Student: The target is the probable esterase KAI2 from Pentapetalae: MGIVEEAHNVKILGSGEQTVVLAHGFGTDQSVWKHLVPHLVDDYKIILFDNMGAGTTNPDYFDFERYSSLEGYAYDVIAILEDLKIPGCIYVGHSVSAMIGVTASIARPDLFTKLVTVSASP

The starting nanobody, numbered sequentially like the target, is: EVQLVESGGGLVQAGGSLGLSCSASGLDLDLYLFGWYRQAPGKQREFVARIAFLGVTEYADTVKGRFTISRDNAKNTVYLQMNSLKPEDTAVYYCSSSDPFGNEYWGQGTLVTVSS

Predicted starting complex, target first:
């Protein structure tokens, strides 16, 4: 497991030819997806991660300059996908993570097959 | 149009507390980074506190443990709670915001005077 995967507490669940990335929002971590995962795990490869700064991540890795726009978060998602050798994914973003997904897909449209926006708490 | 309006400034004695508010309009607060900066007379503007897009907070060393930044999306308001105030905290306090692309917006400021 590479450094970016370890820093973001990346978890891989389920199986399937299509990959779903679940990205948590403000003030939370990947555990918010606990009720959705059972509905996906039989049909999809699921990628869970913590955005940098979540309480579950090492606070020494948080750099306010890198994360002064959504680009820093978006670049991290791209790095996770590249480290995992995932050529394309369905990205599900809660709140601010929906916009992180949009930012990442503009930079690397090849990696994001579909973007799904979740406004309410999962 | 993004507008930031600070309020809550005033005169307070050393050791006292004061809460500042920043009313934000034209924003969805969970899509923006917010900060507080201050400028004392004859000095450069300095960082006080900020809250990142996903809720991580950072404080200047001079205010750590005394000041708390928070936000209330239902009220479109960002707060700075200032405790154990010192005369050197006297300044005009500015609310700032950055959008997802890094563009910056600033309020007009609110004066805080701490008397000894």
């Amino acid at each position: 497991m590479g450094i970016v995967e370890e820093a973001h507490n990346v978890k891989i669940l389920g199986s399937g030819e299509q990959t779903v990335v679940l990205a948590h929002g403000f003030g939370t971590d990947q555990s918010v997806w606990k009720h959705l995962v059972p509905h996906l795990v039989d049909d999809y490869k699921i990628i869970l991660f913590d955005n940098m700064g979540a309480g579950t991540t090492n606070p020494d890795y948080f750099d306010f300059e890198r994360y002064s726009s959504l680009e820093g978060y978006a670049y991290d998602v791209i790095a996770i996908l590249e480290d995992l050798k995932i050529p394309g994914c369905i990205y599900v973003g809660h709140s601010v993570s929906a916009m992180i997904g949009v930012t990442a897909s503009i930079a690397r449209p090849d990696l994001f097959t579909k973007l799904v926006t979740v406004s309410a708490s999962p | 149009e993004v507008q930031l309006v600070e309020s809550g400034g005033g005169l307070v004695q050393a050791g006292g507390s004061l809460g500042l508010s920043c009313s934000a309009s034209g924003l969805d607060l969970d899509l923006y980074l917010f900060g507080w900066y201050r400028q004392a007379p004859g000095k450069q503007r300095e960082f006080v506190a900020r809250i990142a897009f996903l809720g991580v907070t950072e404080y200047a060393d001079t205010v750590k443990g005394r000041f708390t930044i928070s936000r209330d999306n239902a009220k479109n308001t960002v707060y700075l709670q200032m405790n154990s105030l010192k005369p050197e905290d006297t300044a005009v306090y500015y609310c700032s915001s950055s959008d997802p692309f890094g563009n910056e917006y600033w309020g007009q400021g609110t004066l805080v005077t701490v008397s000894s």

Tutor: All structures and binding outcomes here are computed, not measured.

Student: With R50E, L54P and G102S in the binder, is binding tightened or loosened?

Tutor: Loosened, by the look of the prediction. In the parent, CDR2's R50 rests against target F64, while L54 sits among target G25, N51, Y73 and V96 and makes a backbone hydrogen bond to G27. Proline cannot donate such a bond, which may matter, but the variant has no reliable pose to inspect. The parent stays.

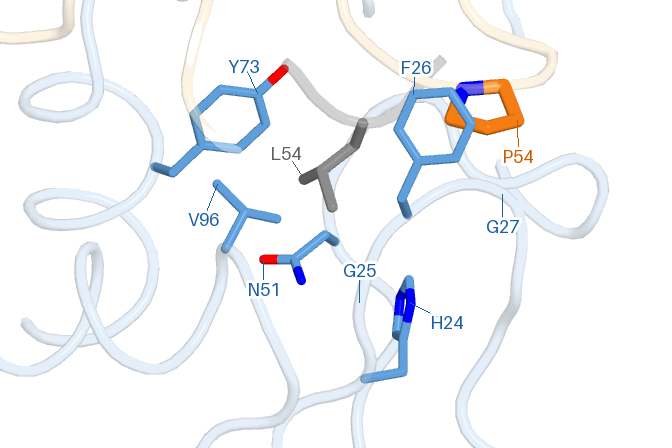
L54P is overlaid on the parent's pose near target G27 and Y73, with the old side chain gray, the new orange and target residues blue. Dashes in these pictures mark polar contacts in a single prediction; the text follows the consensus of the predictions, so the two can differ.

Student: If we introduce R50G, V56G and P100V, should we expect the binder to improve?

Tutor: Yes, a large improvement is expected, and this becomes the parent. The CDR2 glycines largely withdraw from target G53, F62 and F64, while binder F47 reaches target F64, L33 reaches target S68 and L54 reaches target I100. In CDR3, V100 still touches target L70 but loses proline's backbone hydrogen bond. Removing bulk may let the binder settle closer, though no single change can take the credit.

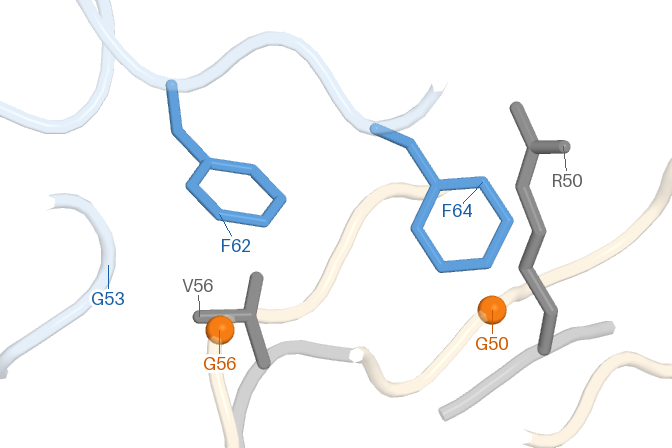
V56G and R50G are shown with target G53, F62 and F64.

Student: Tighter or looser binding after D30G and A52M?

Tutor: Looser, as modelled, so neither is kept. Position 30 in CDR1 loses its light touch on target S95 and V96. M52 extends beyond target F64 to F62 and Y67, but binder L54 loses its bond to target G27, and F53 leaves target L70. The longer side chain may displace its neighbours.

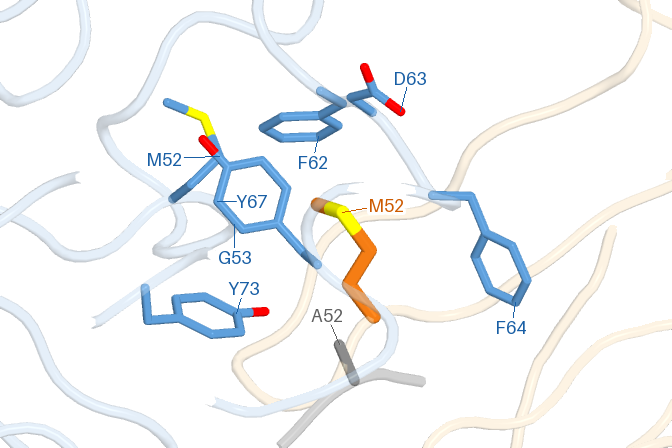
A52M is shown with target F62, F64 and Y67.

Student: Which direction does affinity move with I51Y and F53L?

Tutor: Sharply downward in the prediction, so the parent stays. Position 51 touches target F26 either way. Binder F53 lies across target S68, S69, L70 and Y73, whereas leucine meets L70 and V96 and bonds to the backbone of Y67. That new bond apparently cannot replace the broad aromatic contact.

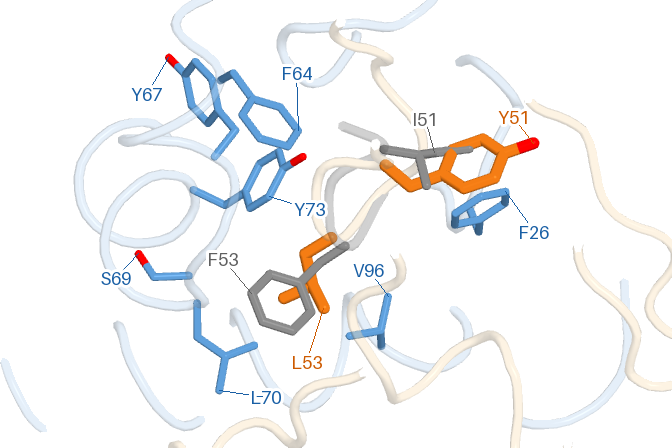
F53L and I51Y are shown with target F26, Y67, L70 and Y73.

Student: With I51M and F53L, is binding tightened or loosened?

Tutor: Greatly loosened, the prediction says, and both are dropped. M51 still meets target F26, while L53 retains only target S69 and L70. This trial and the previous one share F53L, which points toward the missing ring without isolating it.

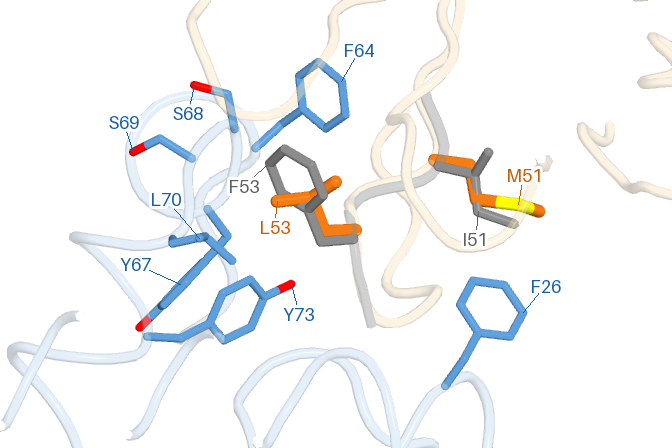
F53L and I51M are shown with target F26, S69, L70 and Y73.

Student: Should we expect improvement from G50R, G56V and E58D?

Tutor: No, expect a steep decline; the parent stays. R50 and V56 regain target F64, but binder F47 loses it and L54 loses target I100, fitting the idea that bulk here holds other residues away. The shorter D58 no longer sits close to the like-charged target D63, but also lacks E58's hydrogen bond to the target F64 backbone.

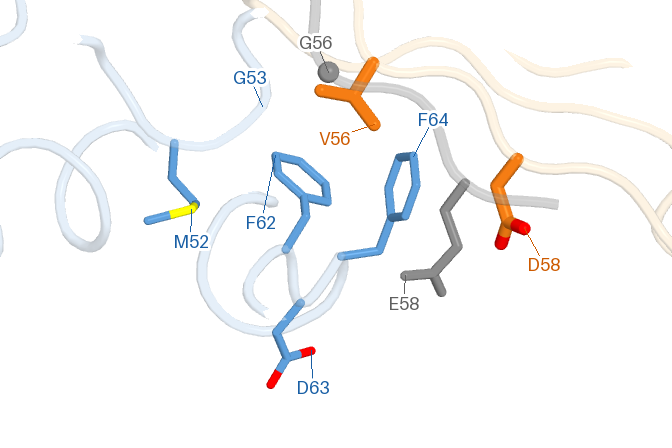
G56V and E58D are shown with target F62, D63 and F64.

Student: Tighter or looser after L54N and E58I?

Tutor: Far looser, by prediction, so neither carries forward. Asparagine puts a polar amide where leucine meets target Y73, V96 and I100, and isoleucine cannot make E58's side-chain hydrogen bond. Either could hurt, but the variant's placement is too uncertain to tell.

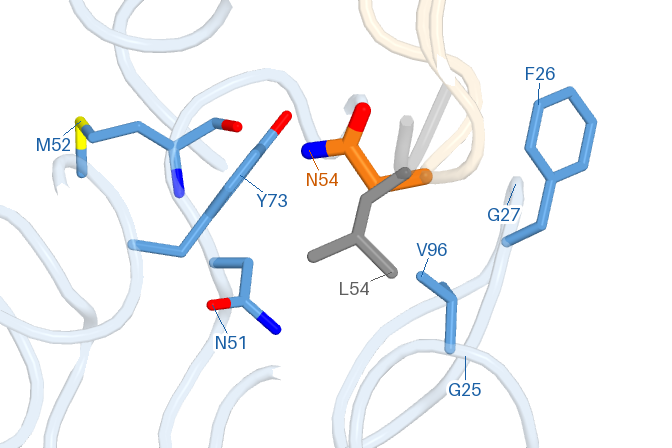
L54N is overlaid on the parent's pose near target N51, Y73 and V96.

Student: Which way does affinity move with G50R and L54F?

Tutor: Downward, as computed, and the parent stays. F54 adds target H24 and F26 to leucine's contacts but loses the backbone bond to G27. With R50 back on target F64, binder F47 again loses that contact. Filling more space seems not to compensate.

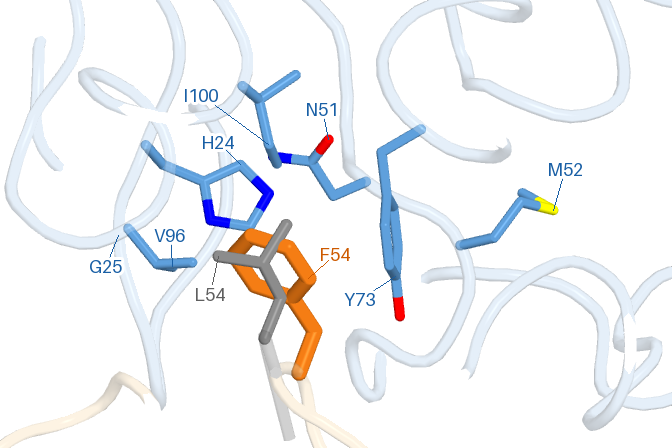
L54F is shown with target H24, Y73, V96 and I100.

Student: With I51S and L54I, is binding tightened or loosened?

Tutor: Tightened, by the look of the model, making this the parent. S51 only grazes target F26, which binder D30 now meets. I54 gives up target V96 and I100, keeps the G27 bond and adds a hydrogen bond from its backbone to target Y73. Binder V100 and F101 both reach target M99, so the benefit may come from a shift across the interface.

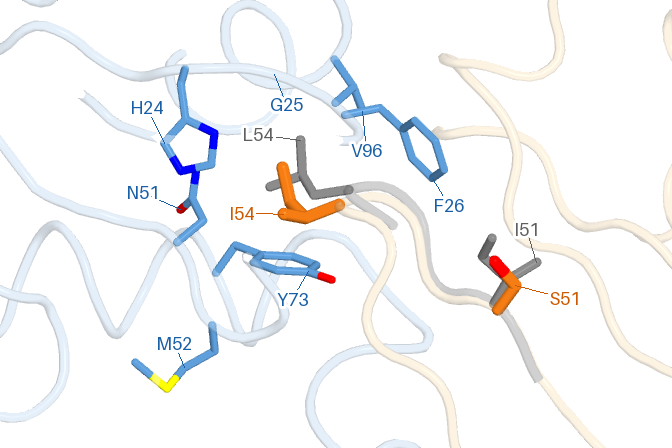
L54I and I51S are shown with target F26, N51 and Y73.

Student: If we introduce L31F, G56P and V100P, should the binder improve?

Tutor: No, expect a large decline, so all are dropped. F31 adds target S95 alongside V96, P56 presses against target G53 and F62, and P100 recovers the backbone bond to target L70. These gains don't explain the result, though proline at 56 might restrict a backbone that needs glycine's freedom.

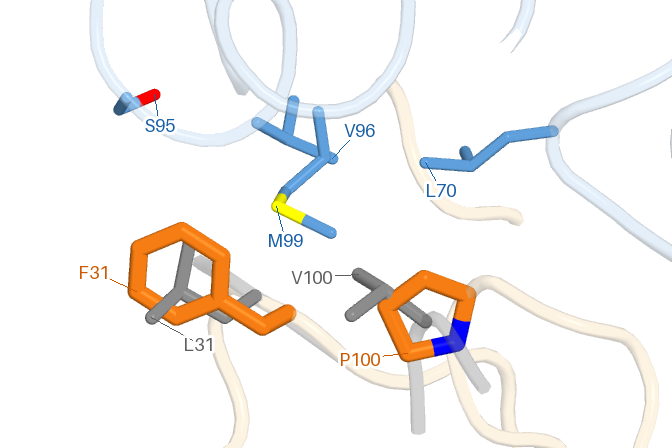
V100P and L31F are shown with target L70, S95, V96 and M99.

Student: Tighter or looser after F53Y and I54L?

Tutor: Looser in the prediction; the parent stays. Y53 keeps the same neighbours as phenylalanine. L54 regains target V96 but loses the hydrogen bonds to G27 and Y73, and binder D30 leaves target F26. Those losses, or the cost of burying tyrosine's hydroxyl, could be responsible.

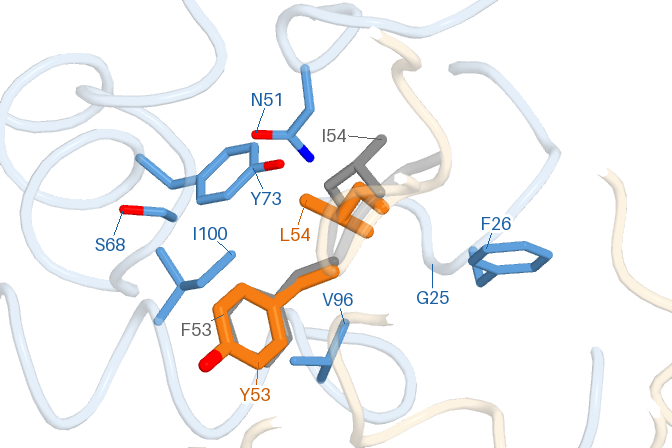
I54L and F53Y are shown with target F26, S68, Y73 and V96.

Student: Where does affinity go with L31N, A52I and G56L?

Tutor: Far downward, as predicted, and none is kept. The binder adopts a different pose: N31 trades target V96 for hydrogen bonds to the T117 and S119 backbones, I52 meets target L40, and L56 meets target D43 and Y44. Perhaps the larger side chains no longer fit beside target F62 and F64.

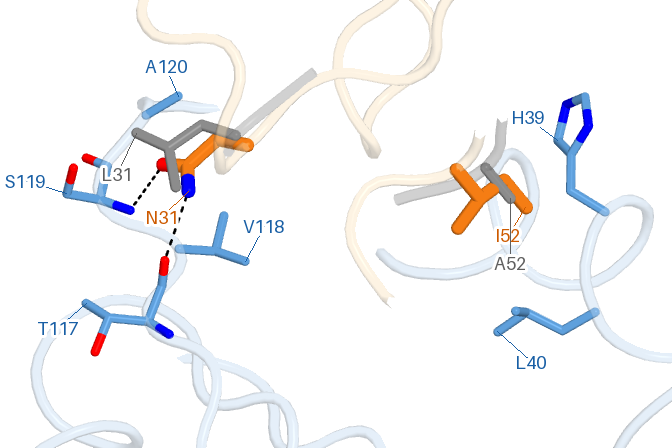
A52I and L31N are shown with the binders overlaid, near target L40, T117 and S119.

Student: With L31M, A52G and S98T, is binding tightened or loosened?

Tutor: Tightened, according to the prediction, and this becomes the parent. Flexible M31 touches target S95 as well as V96, G52 eases off target F62 and F64, and CDR3's T98 brushes target S68. Binder F53 loses target S68 and I54 loses its bond to target Y73, so neither contact seems essential. Less crowding at 52 is one plausible benefit.

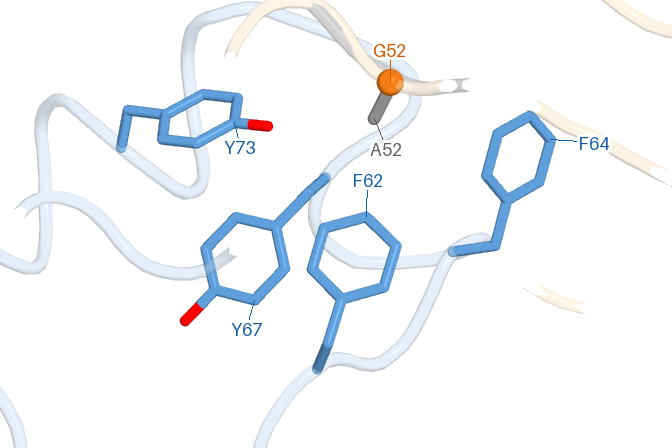
A52G is shown with target F62, F64, Y67 and Y73.

Student: Should we expect G52R, F53D and G56V to improve the binder?

Tutor: No, expect a severe decline; the parent stays. No dependable pose emerges, so only chemistry suggests why. The changes add bulk beside target F62 and put a charge in place of the ring lying against target L70, Y73 and V96.

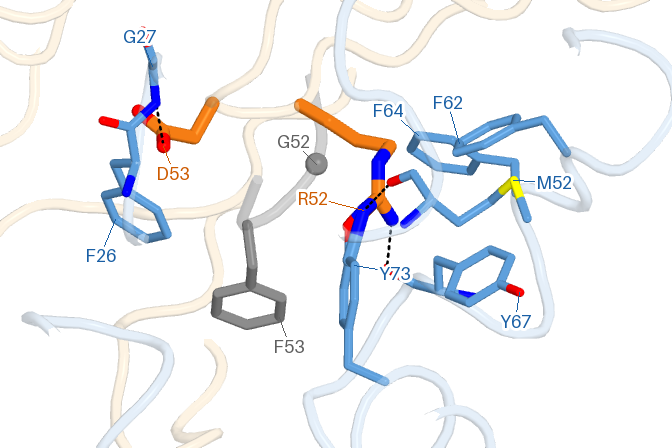
G52R and F53D are shown with target F62, F64 and Y73.

Student: Tighter or looser after G52A and I54F?

Tutor: Looser, as modelled, so both are dropped. A52 returns to target F62 and F64. F54 reaches target H24, F26, V96 and I100 but again lacks the G27 bond, and binder E58 loses its bond to target F64. The extra bulk may push the loop out of hydrogen-bonding position.

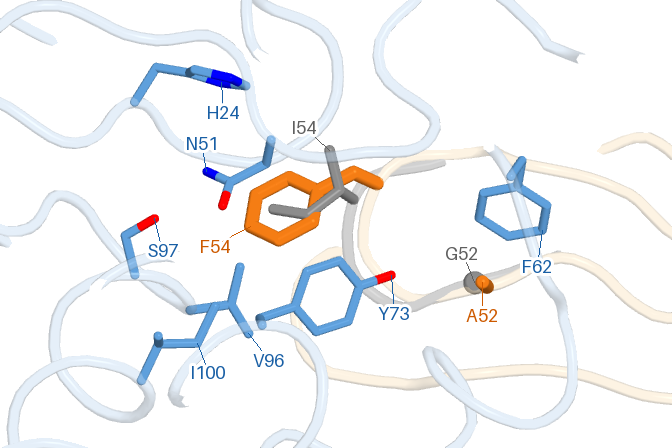
I54F and G52A are shown with target H24, F62, V96 and I100.

Student: Which direction does affinity move with M31T, G56Y and T98Q?

Tutor: Steeply downward in the prediction, leaving the parent in place. T31 swaps target S95 and V96 for M99, while Q98 still just skims target S68. Y56 lies against target G53, P59 and F62, and binder L33 and F47 both lose target F64, suggesting that the tyrosine props this side open.

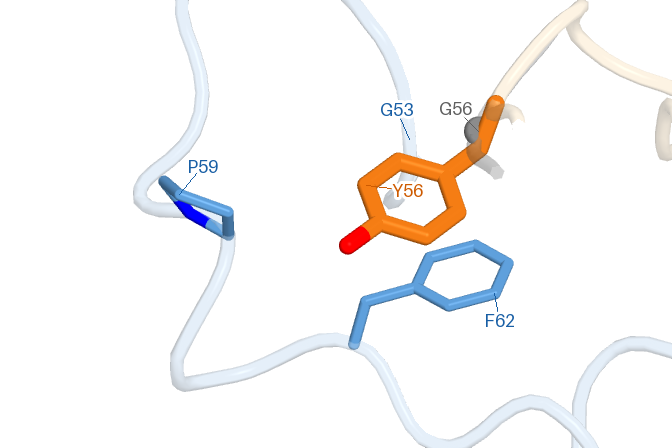
G56Y is shown with target G53, P59 and F62.

Student: With M31W, I54L and G55S, is binding tightened or loosened?

Tutor: Much loosened, by the look of the model, so none is kept. W31 reaches the same target residues as methionine, and S55 adds only glancing contact with target G27 and A54. L54 loses the backbone bond to target G27, and binder V100 loses target M99. These shifts may contribute, but hardly explain so large a drop.

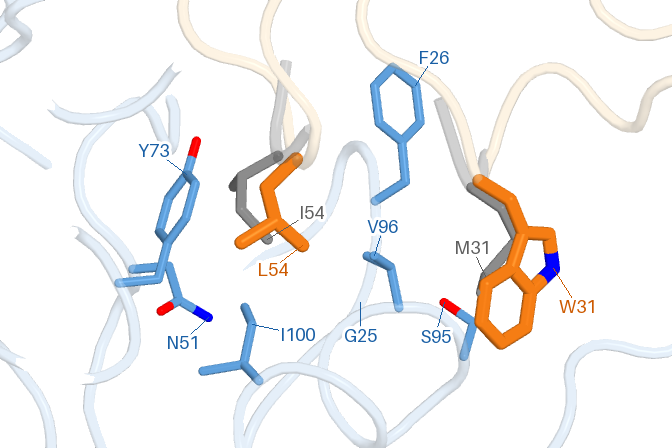
I54L and M31W are shown with target Y73, S95 and V96.

Student: If we introduce F53I and I54Y, should we expect improvement?

Tutor: No, expect a large decline; the parent stays. Y54 hydrogen-bonds to target N51 and S97 but gives up the G27 bond. I53 retains only target V96, losing S69, L70 and Y73. A ring at 54 apparently cannot substitute for one at 53.

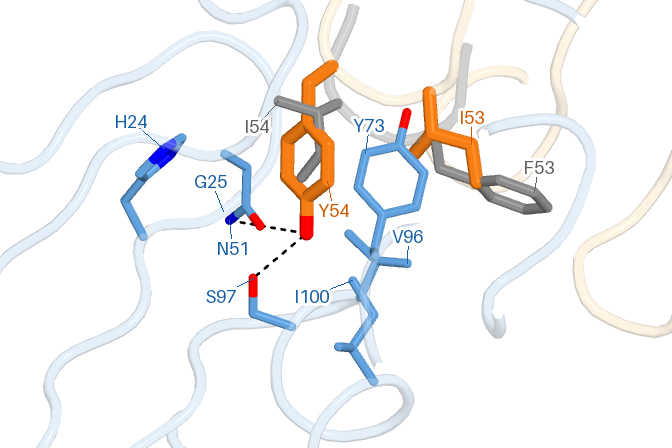
I54Y and F53I are shown with target N51, Y73, V96 and S97.

Student: Tighter or looser after G50R, I54D and G56V?

Tutor: Far looser, as computed, and all are dropped. The variant has no trustworthy placement. Aspartate would be costly to bury where I54 meets target G25, N51 and Y73, and the other changes may restore crowding near target F62 and F64.

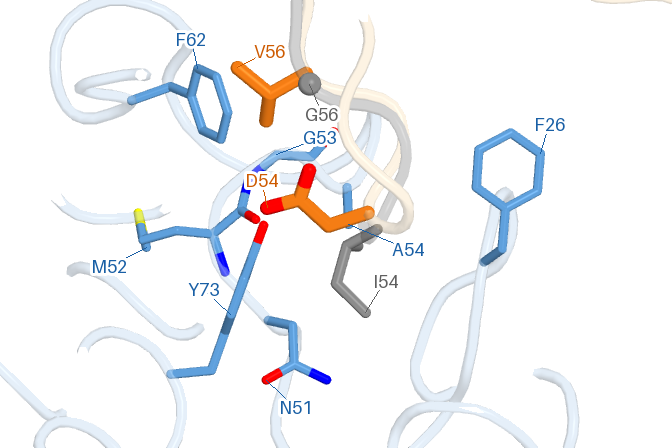
I54D and G56V are overlaid on the parent's pose near target N51, F62 and Y73.

Student: Which design comes out best overall?

Tutor: The one carrying L31M, R50G, I51S, A52G, L54I, V56G, S98T and P100V. It is predicted to bind far better than the start, with a confidently modelled interface: EVQLVESGGGLVQAGGSLGLSCSASGLDLDMYLFGWYRQAPGKQREFVAGSGFIGGTEYADTVKGRFTISRDNAKNTVYLQMNSLKPEDTAVYYCSSTDVFGNEYWGQGTLVTVSS

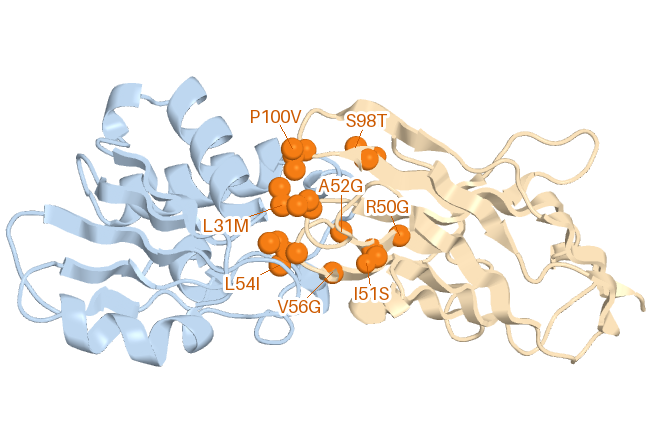
The final complex has the target in pale blue and the binder in pale orange, with side chains that differ from the start as orange spheres.

Student: So what does this target want from a binder?

Tutor: The predictions favor a hydrophobic pair in CDR2: phenylalanine at 53 against target S69, L70, Y73 and V96, and a medium aliphatic residue at 54, preferably isoleucine, with its backbone bonded to target G27. Around them they favor glycine at 50, 52 and 56, probably leaving room for binder L33, F47 and E58 to meet target F64. Support comes from binder M31 on target S95 and V96, binder D30 and R71 on target F26, and the binder's nonpolar V100 and F101 on target M99.

They disfavor bulk at 50, 52 or 56, loss of the ring at 53, and proline, polar or aromatic residues at 54. Because the changes come in groups, each preference is an inference, but extra contacts repeatedly fail to help when the central pair loses its fit.